The target is a DUF2283 domain-containing protein.

Target sequence: MFIIRDVDYDDSYLVVDLALTGIEFKFVDGPEEDDELTVILNNKQLQRVVDVLEGRTTKSIGNYIPLPQISEREELDVCNLRSFEQHMLTLERAALGITFTPADKDLLVSFINHYLGR

Starting binder: RRRRRFLRRIAKRLLSELEEIASRLSSDPGSAKVVAEVRERLRPLLDRAKRVFSDNFPILIELLR

Folding the sequences together gives this model.
Amino acid sequence: MFIIRDVDYDDSYLVVDLALTGIEFKFVDGPEEDDELTVILNNKQLQRVVDVLEGRTTKSIGNYIPLPQISEREELDVCNLRSFEQHMLTLERAALGITFTPADKDLLVSFINHYLGR
Amino acid sequence: RRRRRFLRRIAKRLLSELEEIASRLSSDPGSAKVVAEVRERLRPLLDRAKRVFSDNFPILIELLR
């Protein structure tokens, strides 16, 4: 388990932990109780997150990963904000996100790759 | 309140992409290939911006007050 703190908002963070069926991402993006949501990503979804964060896709933004386990319309957008040298994950329907540094991206990628056996 | 923070996140994504496009245009101005590439990157940004505006109109109006 580890925590990524948002670069822009002191009360926004992501808790990353192992779950039985994948990796658990708890988004906390504000001071209210309903400003949080936990999603569990499976191996295929996790590989997509890594591929985007490592720049193996052609787009910096709009790399949506469907999260049907949350709702039919929920998606995770995985973003490389090159002009800011930052990265962002957003839950599009829940309107929650996390913006983080390349150092935190490296830690996240390492954690995911270790889980995936890569 | 949550919508406003999320709108700022969306704005940051769009700004970052627009700055990359501007850099690409500056690197080889007047190239038909570069113009076509920029057009293809701009189209989804404009489509997203229209959706964000439509979905968040009440919040955007409150921000203008």
């Amino acid at each position: 388990m580890f925590i990524i703190r948002d670069v822009d908002y002191d009360d926004s963070y992501l808790v990353v932990d192992l779950a039985l069926t994948g990796i658990e991402f708890k988004f906390v993006d504000g001071p209210e109780e309903d400003d949080e949501l936990t999603v569990i990503l499976n191996n295929k979804q996790l590989q997509r997150v890594v591929d985007v964060l490592e720049g193996r896709t052609t787009k910096s933004i709009g790399n949506y990963i469907p999260l049907p386990q949350i709702s039919e319309r929920e998606e995770l957008d995985v973003c490389n904000l090159r002009s800011f040298e930052q990265h962002m994950l957003t839950l599009e329907r829940a309107a929650l996100g996390i913006t983080f540094t390349p150092a935190d991206k490296d830690l996240l990628v390492s954690f995911i790759n270790h889980y995936l056996g890569r | 309140r949550r919508r406003r923070r999320f709108l700022r996140r969306i704005a940051k994504r769009l700004l970052s992409e627009l700055e990359e496009i501007a850099s690409r245009l500056s690197s080889d101005p007047g190239s038909a290939k570069v113009v076509a590439e920029v057009r293809e990157r701009l189209r989804p940004l404009l489509d997203r911006a229209k959706r964000v505006f439509s979905d968040n109109f009440p919040i955007l109006i409150e921000l203008l007050r």

All structures and effects on binding described here are computed, not measured.

## Trial 1: R3W, F6I, R9M

With R3W, F6I and R9M in its first helix, the binder is predicted to bind far more weakly. Originally, R3 only grazes the target, F6 rests on target T90, E92 and A95, and R9 forms salt bridges with target D6 and D29. Methionine cannot replace those bridges, but the variant has no reliable modelled placement, so the cause is uncertain.

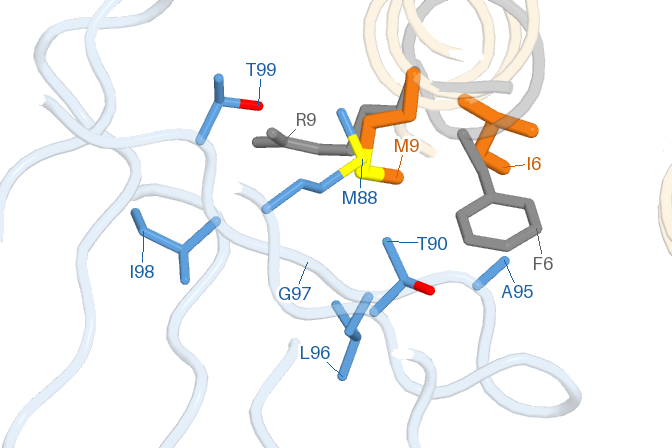
R9M and F6I near target M88, T90, A95 and G97, with old side chains gray, new ones orange and target residues blue. In every panel, a dashed line is a polar contact in that particular model; the text counts only contacts that most of the models share.

## Trial 2: E20S

E20S, further along helix 1, leaves predicted binding essentially unchanged. Glutamate hydrogen-bonds to target S60 and the R82 backbone, whereas serine just brushes target S83, so those bonds appear dispensable. The starting design remains the parent, the best design so far, on which each trial builds.

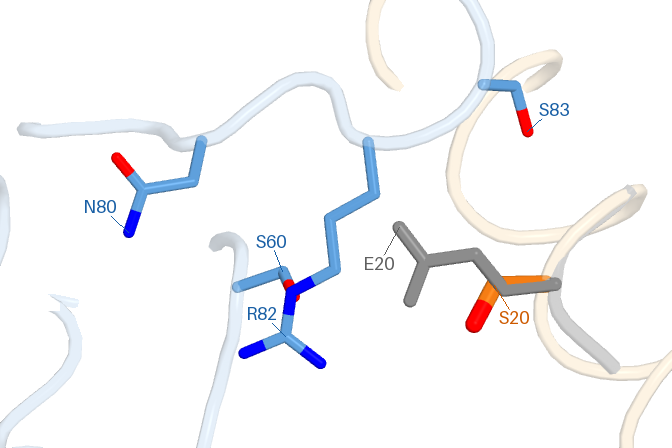
E20S beside target S60, R82 and S83.

## Trial 3: R9I, R13L, E17D

The combination R9I, R13L and E17D is predicted to bind more weakly. In the parent, R9 pairs with target D6 and D29, R13 pairs with target D77 and E92, and E17 touches target I61. Removing positive charges from this acidic surface may be costly, though the modelled complex is too uncertain to say.

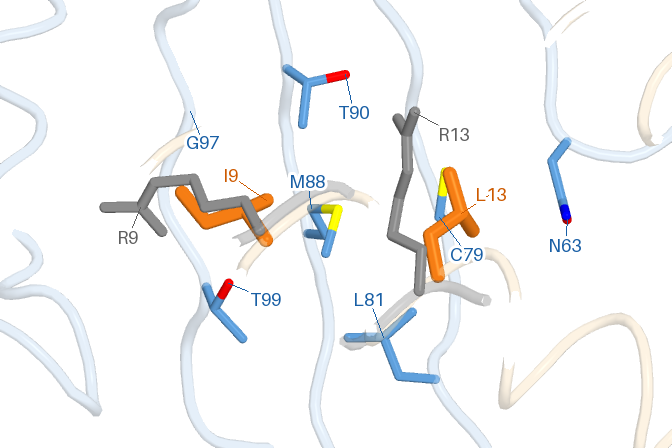
R9I and R13L near target C79, L81, M88 and T99.

## Trial 4: R13Y

R13Y alone is predicted to bind about as tightly as the parent, and is not kept. Tyrosine still lies against target C79 and L81 but gives up the salt bridges to D77 and E92. Binder R48 takes over the pairing with target D77, which may compensate.

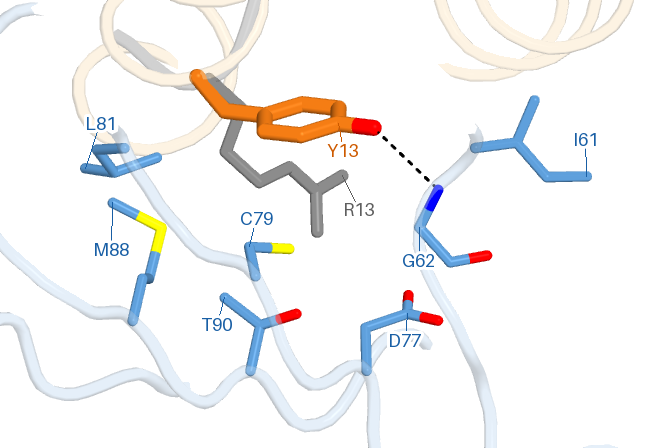
R13Y among target D77, C79, L81 and T90.

## Trial 5: R1S, F6Y, R48V

Together, R1S, F6Y and R48V give tighter predicted binding, and this design becomes the parent. At the N-terminus, S1 loses a salt bridge to target E32. Y6 keeps a ring against target E92 and A95 and adds a hydrogen bond to E92. In helix 2, V48 trades a salt bridge with target E92 for nonpolar contact with I61. Either new contact could help, but neither is tested separately.

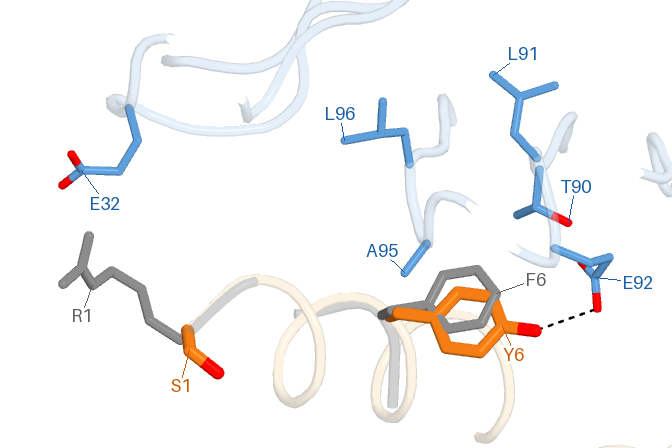
F6Y and R1S with target E32, T90, E92 and A95.

## Trial 6: R13Y, E20S

Adding R13Y and E20S yields a design predicted to bind more tightly, and both carry forward. Y13 gives up arginine's salt bridges, stays against target I61, C79 and L81, and hydrogen-bonds to the G62 backbone. S20 retains little of glutamate's contact with target R82. Each substitution is neutral alone in the starting design, so the gain may depend on their pairing or on the new background, where binder V48 also meets target I61.

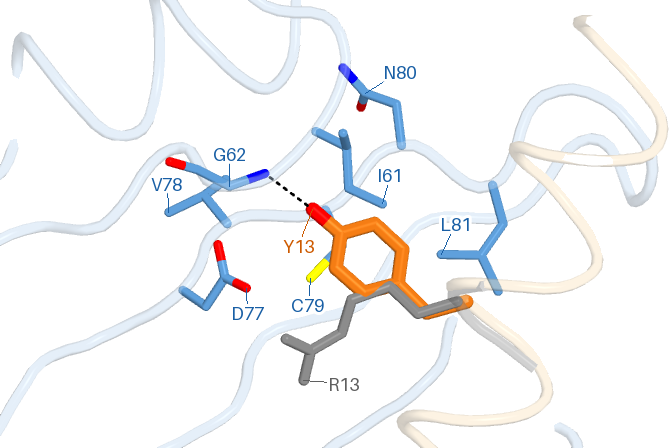
R13Y beside target I61, G62, C79 and L81.

## Trial 7: R9S, E19Y

Predicted binding is far weaker with R9S and E19Y. R9 lies along target Y9, M88 and G97, pairing with D6 and D29 and hydrogen-bonding to S12, T99 and the G97 backbone. Serine is too short to maintain this network, a likely source of the loss. Y19 also forfeits glutamate's hydrogen bond to target S83.

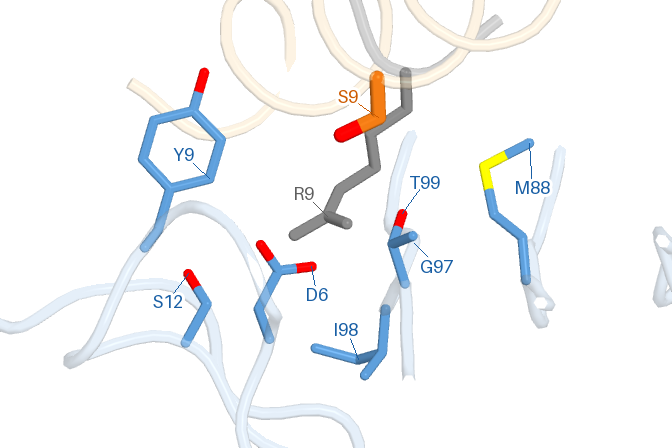
R9S near target D6, Y9, M88 and T99.

## Trial 8: K12T, S20D, R51N

A variant carrying K12T, S20D and R51N is predicted to bind much more weakly. T12 still touches target F84 but loses lysine's contacts with D8, L81 and Q86. In helix 2, N51 abandons the packing against target Y64 and the salt bridges to E75 and E92. D20 gains a bridge to target R82, apparently too little to offset the loss of two long cationic side chains.

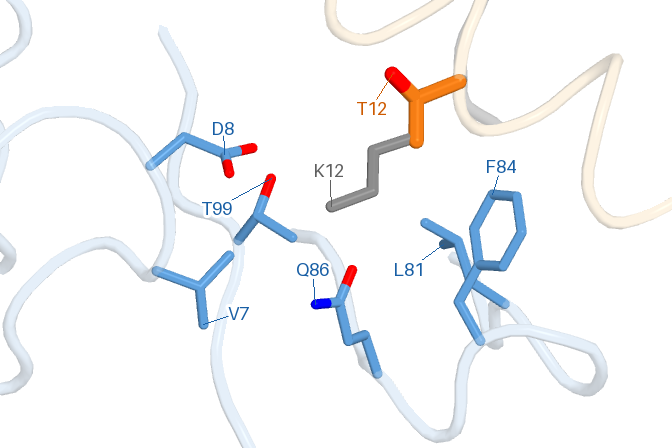
K12T near target D8, L81, F84 and Q86.

## Trial 9: L15Y, E17Q, S20A

L15Y, E17Q and S20A weaken predicted binding sharply. Y15 makes fuller contact with target F84, and A20 loses only a glancing touch. Q17 leaves target S60 and I61 for the N80 backbone, while binder Y13 loses its bond to target G62. Disruption of these loop contacts may matter, although no single substitution can be blamed.

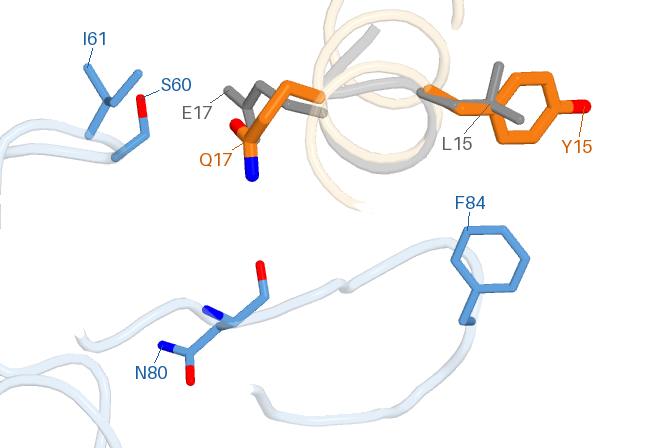
E17Q and L15Y with target S60, I61, N80 and F84.

## Trial 10: R9K

With R9K alone, the design is predicted to bind more weakly. Lysine preserves the packing and the links to target D6 and T99, and adds a salt bridge to D8, but loses D29, S12 and the G97 backbone bond. Positive charge thus seems insufficient: arginine's broad guanidinium group can reach more partners at once than lysine's amine.

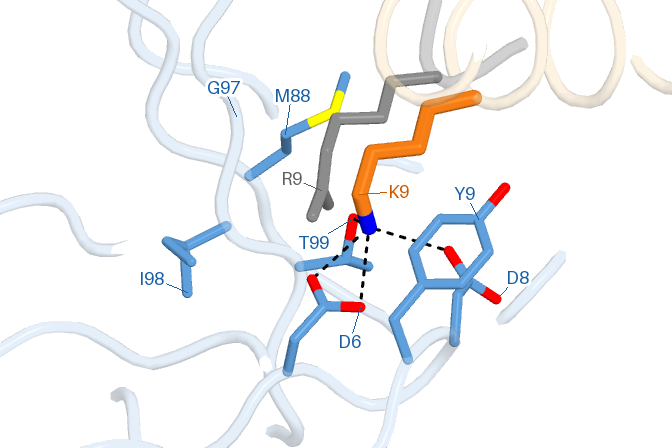
R9K among target D6, D8, G97 and T99.

## Trial 11: R5L, E19T, R51E

Much weaker predicted binding follows from R5L, E19T and R51E. L5 remains against target Y9 but cannot form arginine's salt bridges with D11 and D29. T19 touches target S83 without the former hydrogen bond. E51 puts a negative charge beside target E92, probably turning attraction into repulsion.

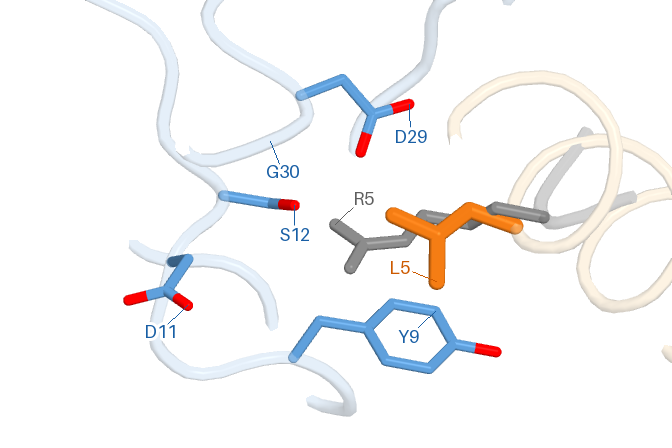
R5L beside target Y9, D11 and D29.

## Trial 12: P44D

The helix 2 variant P44D is predicted to bind more tightly and becomes the parent. Proline touches target I61, whereas aspartate lies against K59, and binder R41 gains a hydrogen bond to target S60. An acid may suit the nearby lysine, though no salt bridge is modelled. Removing a helical proline may also relax the backbone.

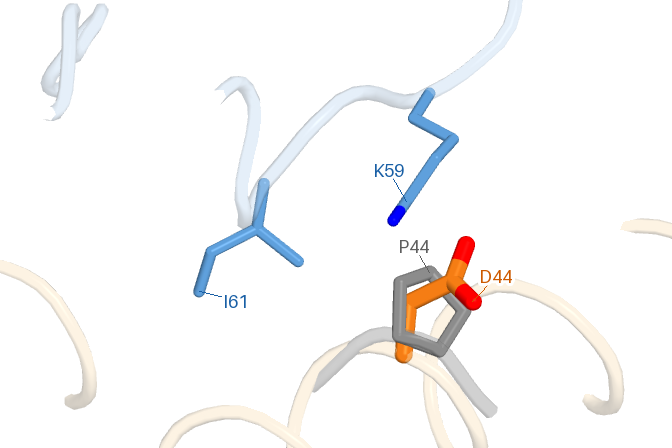
P44D next to target K59 and I61.

## Trial 13: R2K, E17I, R24D

With R2K, E17I and R24D, predicted binding becomes far weaker. K2 keeps the bonds to target D34 and A94 but loses D35 and L96. I17 loses glutamate's hold on target S60 and I61, and binder Y13 also slips off I61. Position 24, previously without a stable contact, gains a salt bridge to target R82 that evidently fails to compensate.

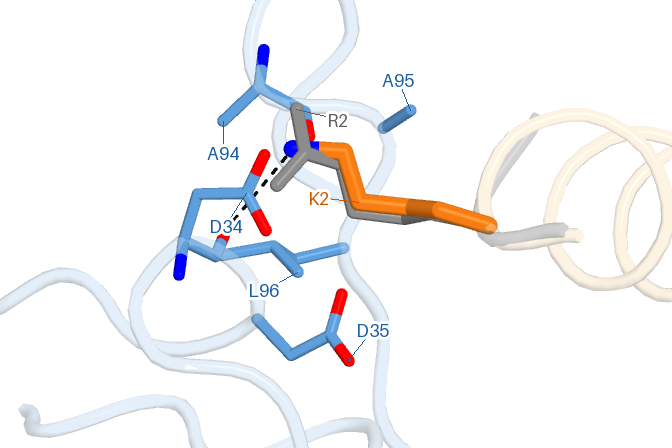
R2K near target D34, D35, A95 and L96.

## Trial 14: R8K, E17I

The pair R8K and E17I is predicted to bind far more weakly. Either residue at binder position 8 only skims target Y9. I17 again disengages from target S60 and I61, and binder Y13, one helical turn away, loses its contacts with target I61 and G62.

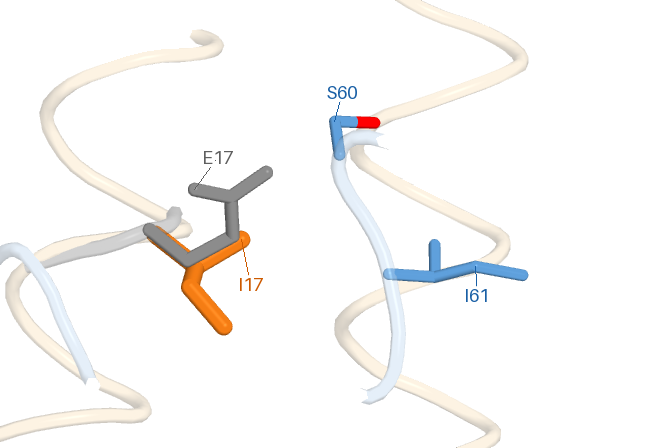
E17I beside target S60 and I61.

## Trial 15: R8K

On its own, R8K makes no appreciable difference to predicted binding, and the parent stands. Lysine, like arginine, hardly reaches target Y9. This points to E17I as the main cause of the loss in the previous trial.

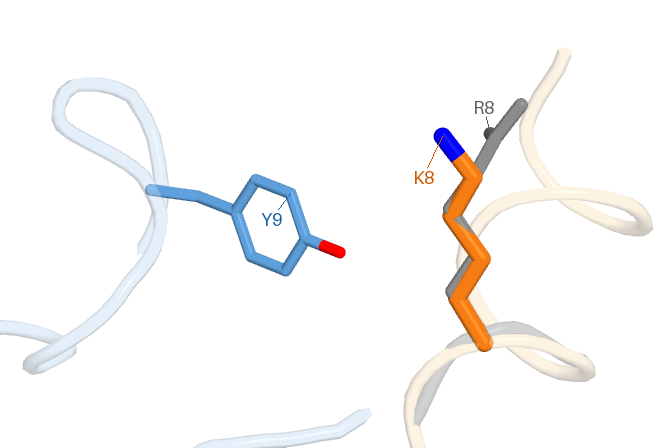
R8K near target Y9.

## Trial 16: E17F

E17F is predicted to bind more weakly than the parent. The ring rests against target S60 and I61 but cannot make glutamate's hydrogen bond to S60. Binder Y13 and R41 also lose their bonds to target G62 and S60, respectively. Packing alone seems a poor replacement for these polar links.

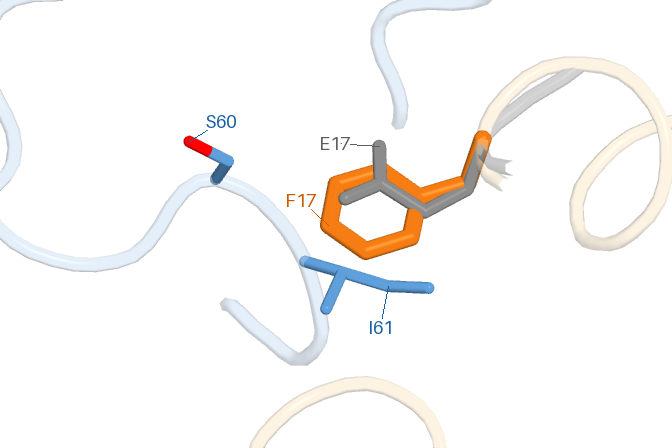
E17F against target S60 and I61.

## The final design

The best design comes from trial 12 and carries R1S, F6Y, R13Y, E20S, P44D and R48V. It is predicted to bind far more tightly than the start, with a confidently modelled interface.

Final binder: SRRRRYLRRIAKYLLSELESIASRLSSDPGSAKVVAEVRERLRDLLDVAKRVFSDNFPILIELLR

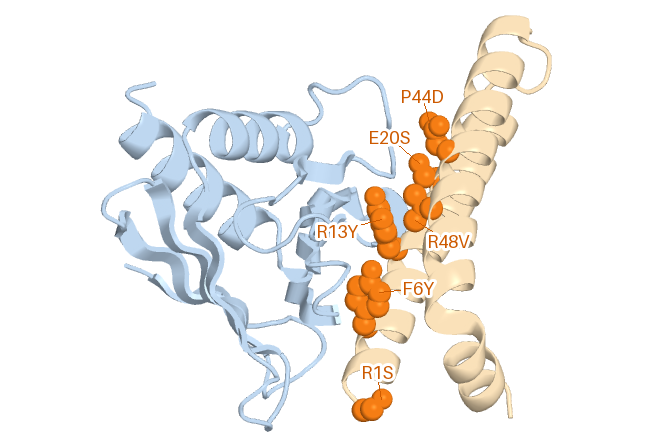
The final complex, with the target pale blue, the binder pale orange and side chains that differ from the start as orange spheres.

## What this target wants

The predictions favor long, positive binder side chains facing the target's acidic residues. The clearest case is R9, reaching target D6 and D29, where even lysine falls short. Binder R2, R5, K12 and R51 also form salt bridges and look worth keeping, although each is replaced only alongside other substitutions.

Around the target's K59 to G62 loop, the predictions favor packing combined with hydrogen bonds: glutamate at binder position 17 and aspartate rather than proline at 44. Binder Y13 and V48 against target I61, and binder Y6 against target E92, are supported as parts of combinations. Binder positions 8 and 20 tolerate lysine and serine, respectively.

The models argue against replacing binder R9, putting a hydrophobic residue at 17, or placing an acid at 51 beside target E92. In neither design that gains a salt bridge to target R82 does it make up for the other changes in predicted binding.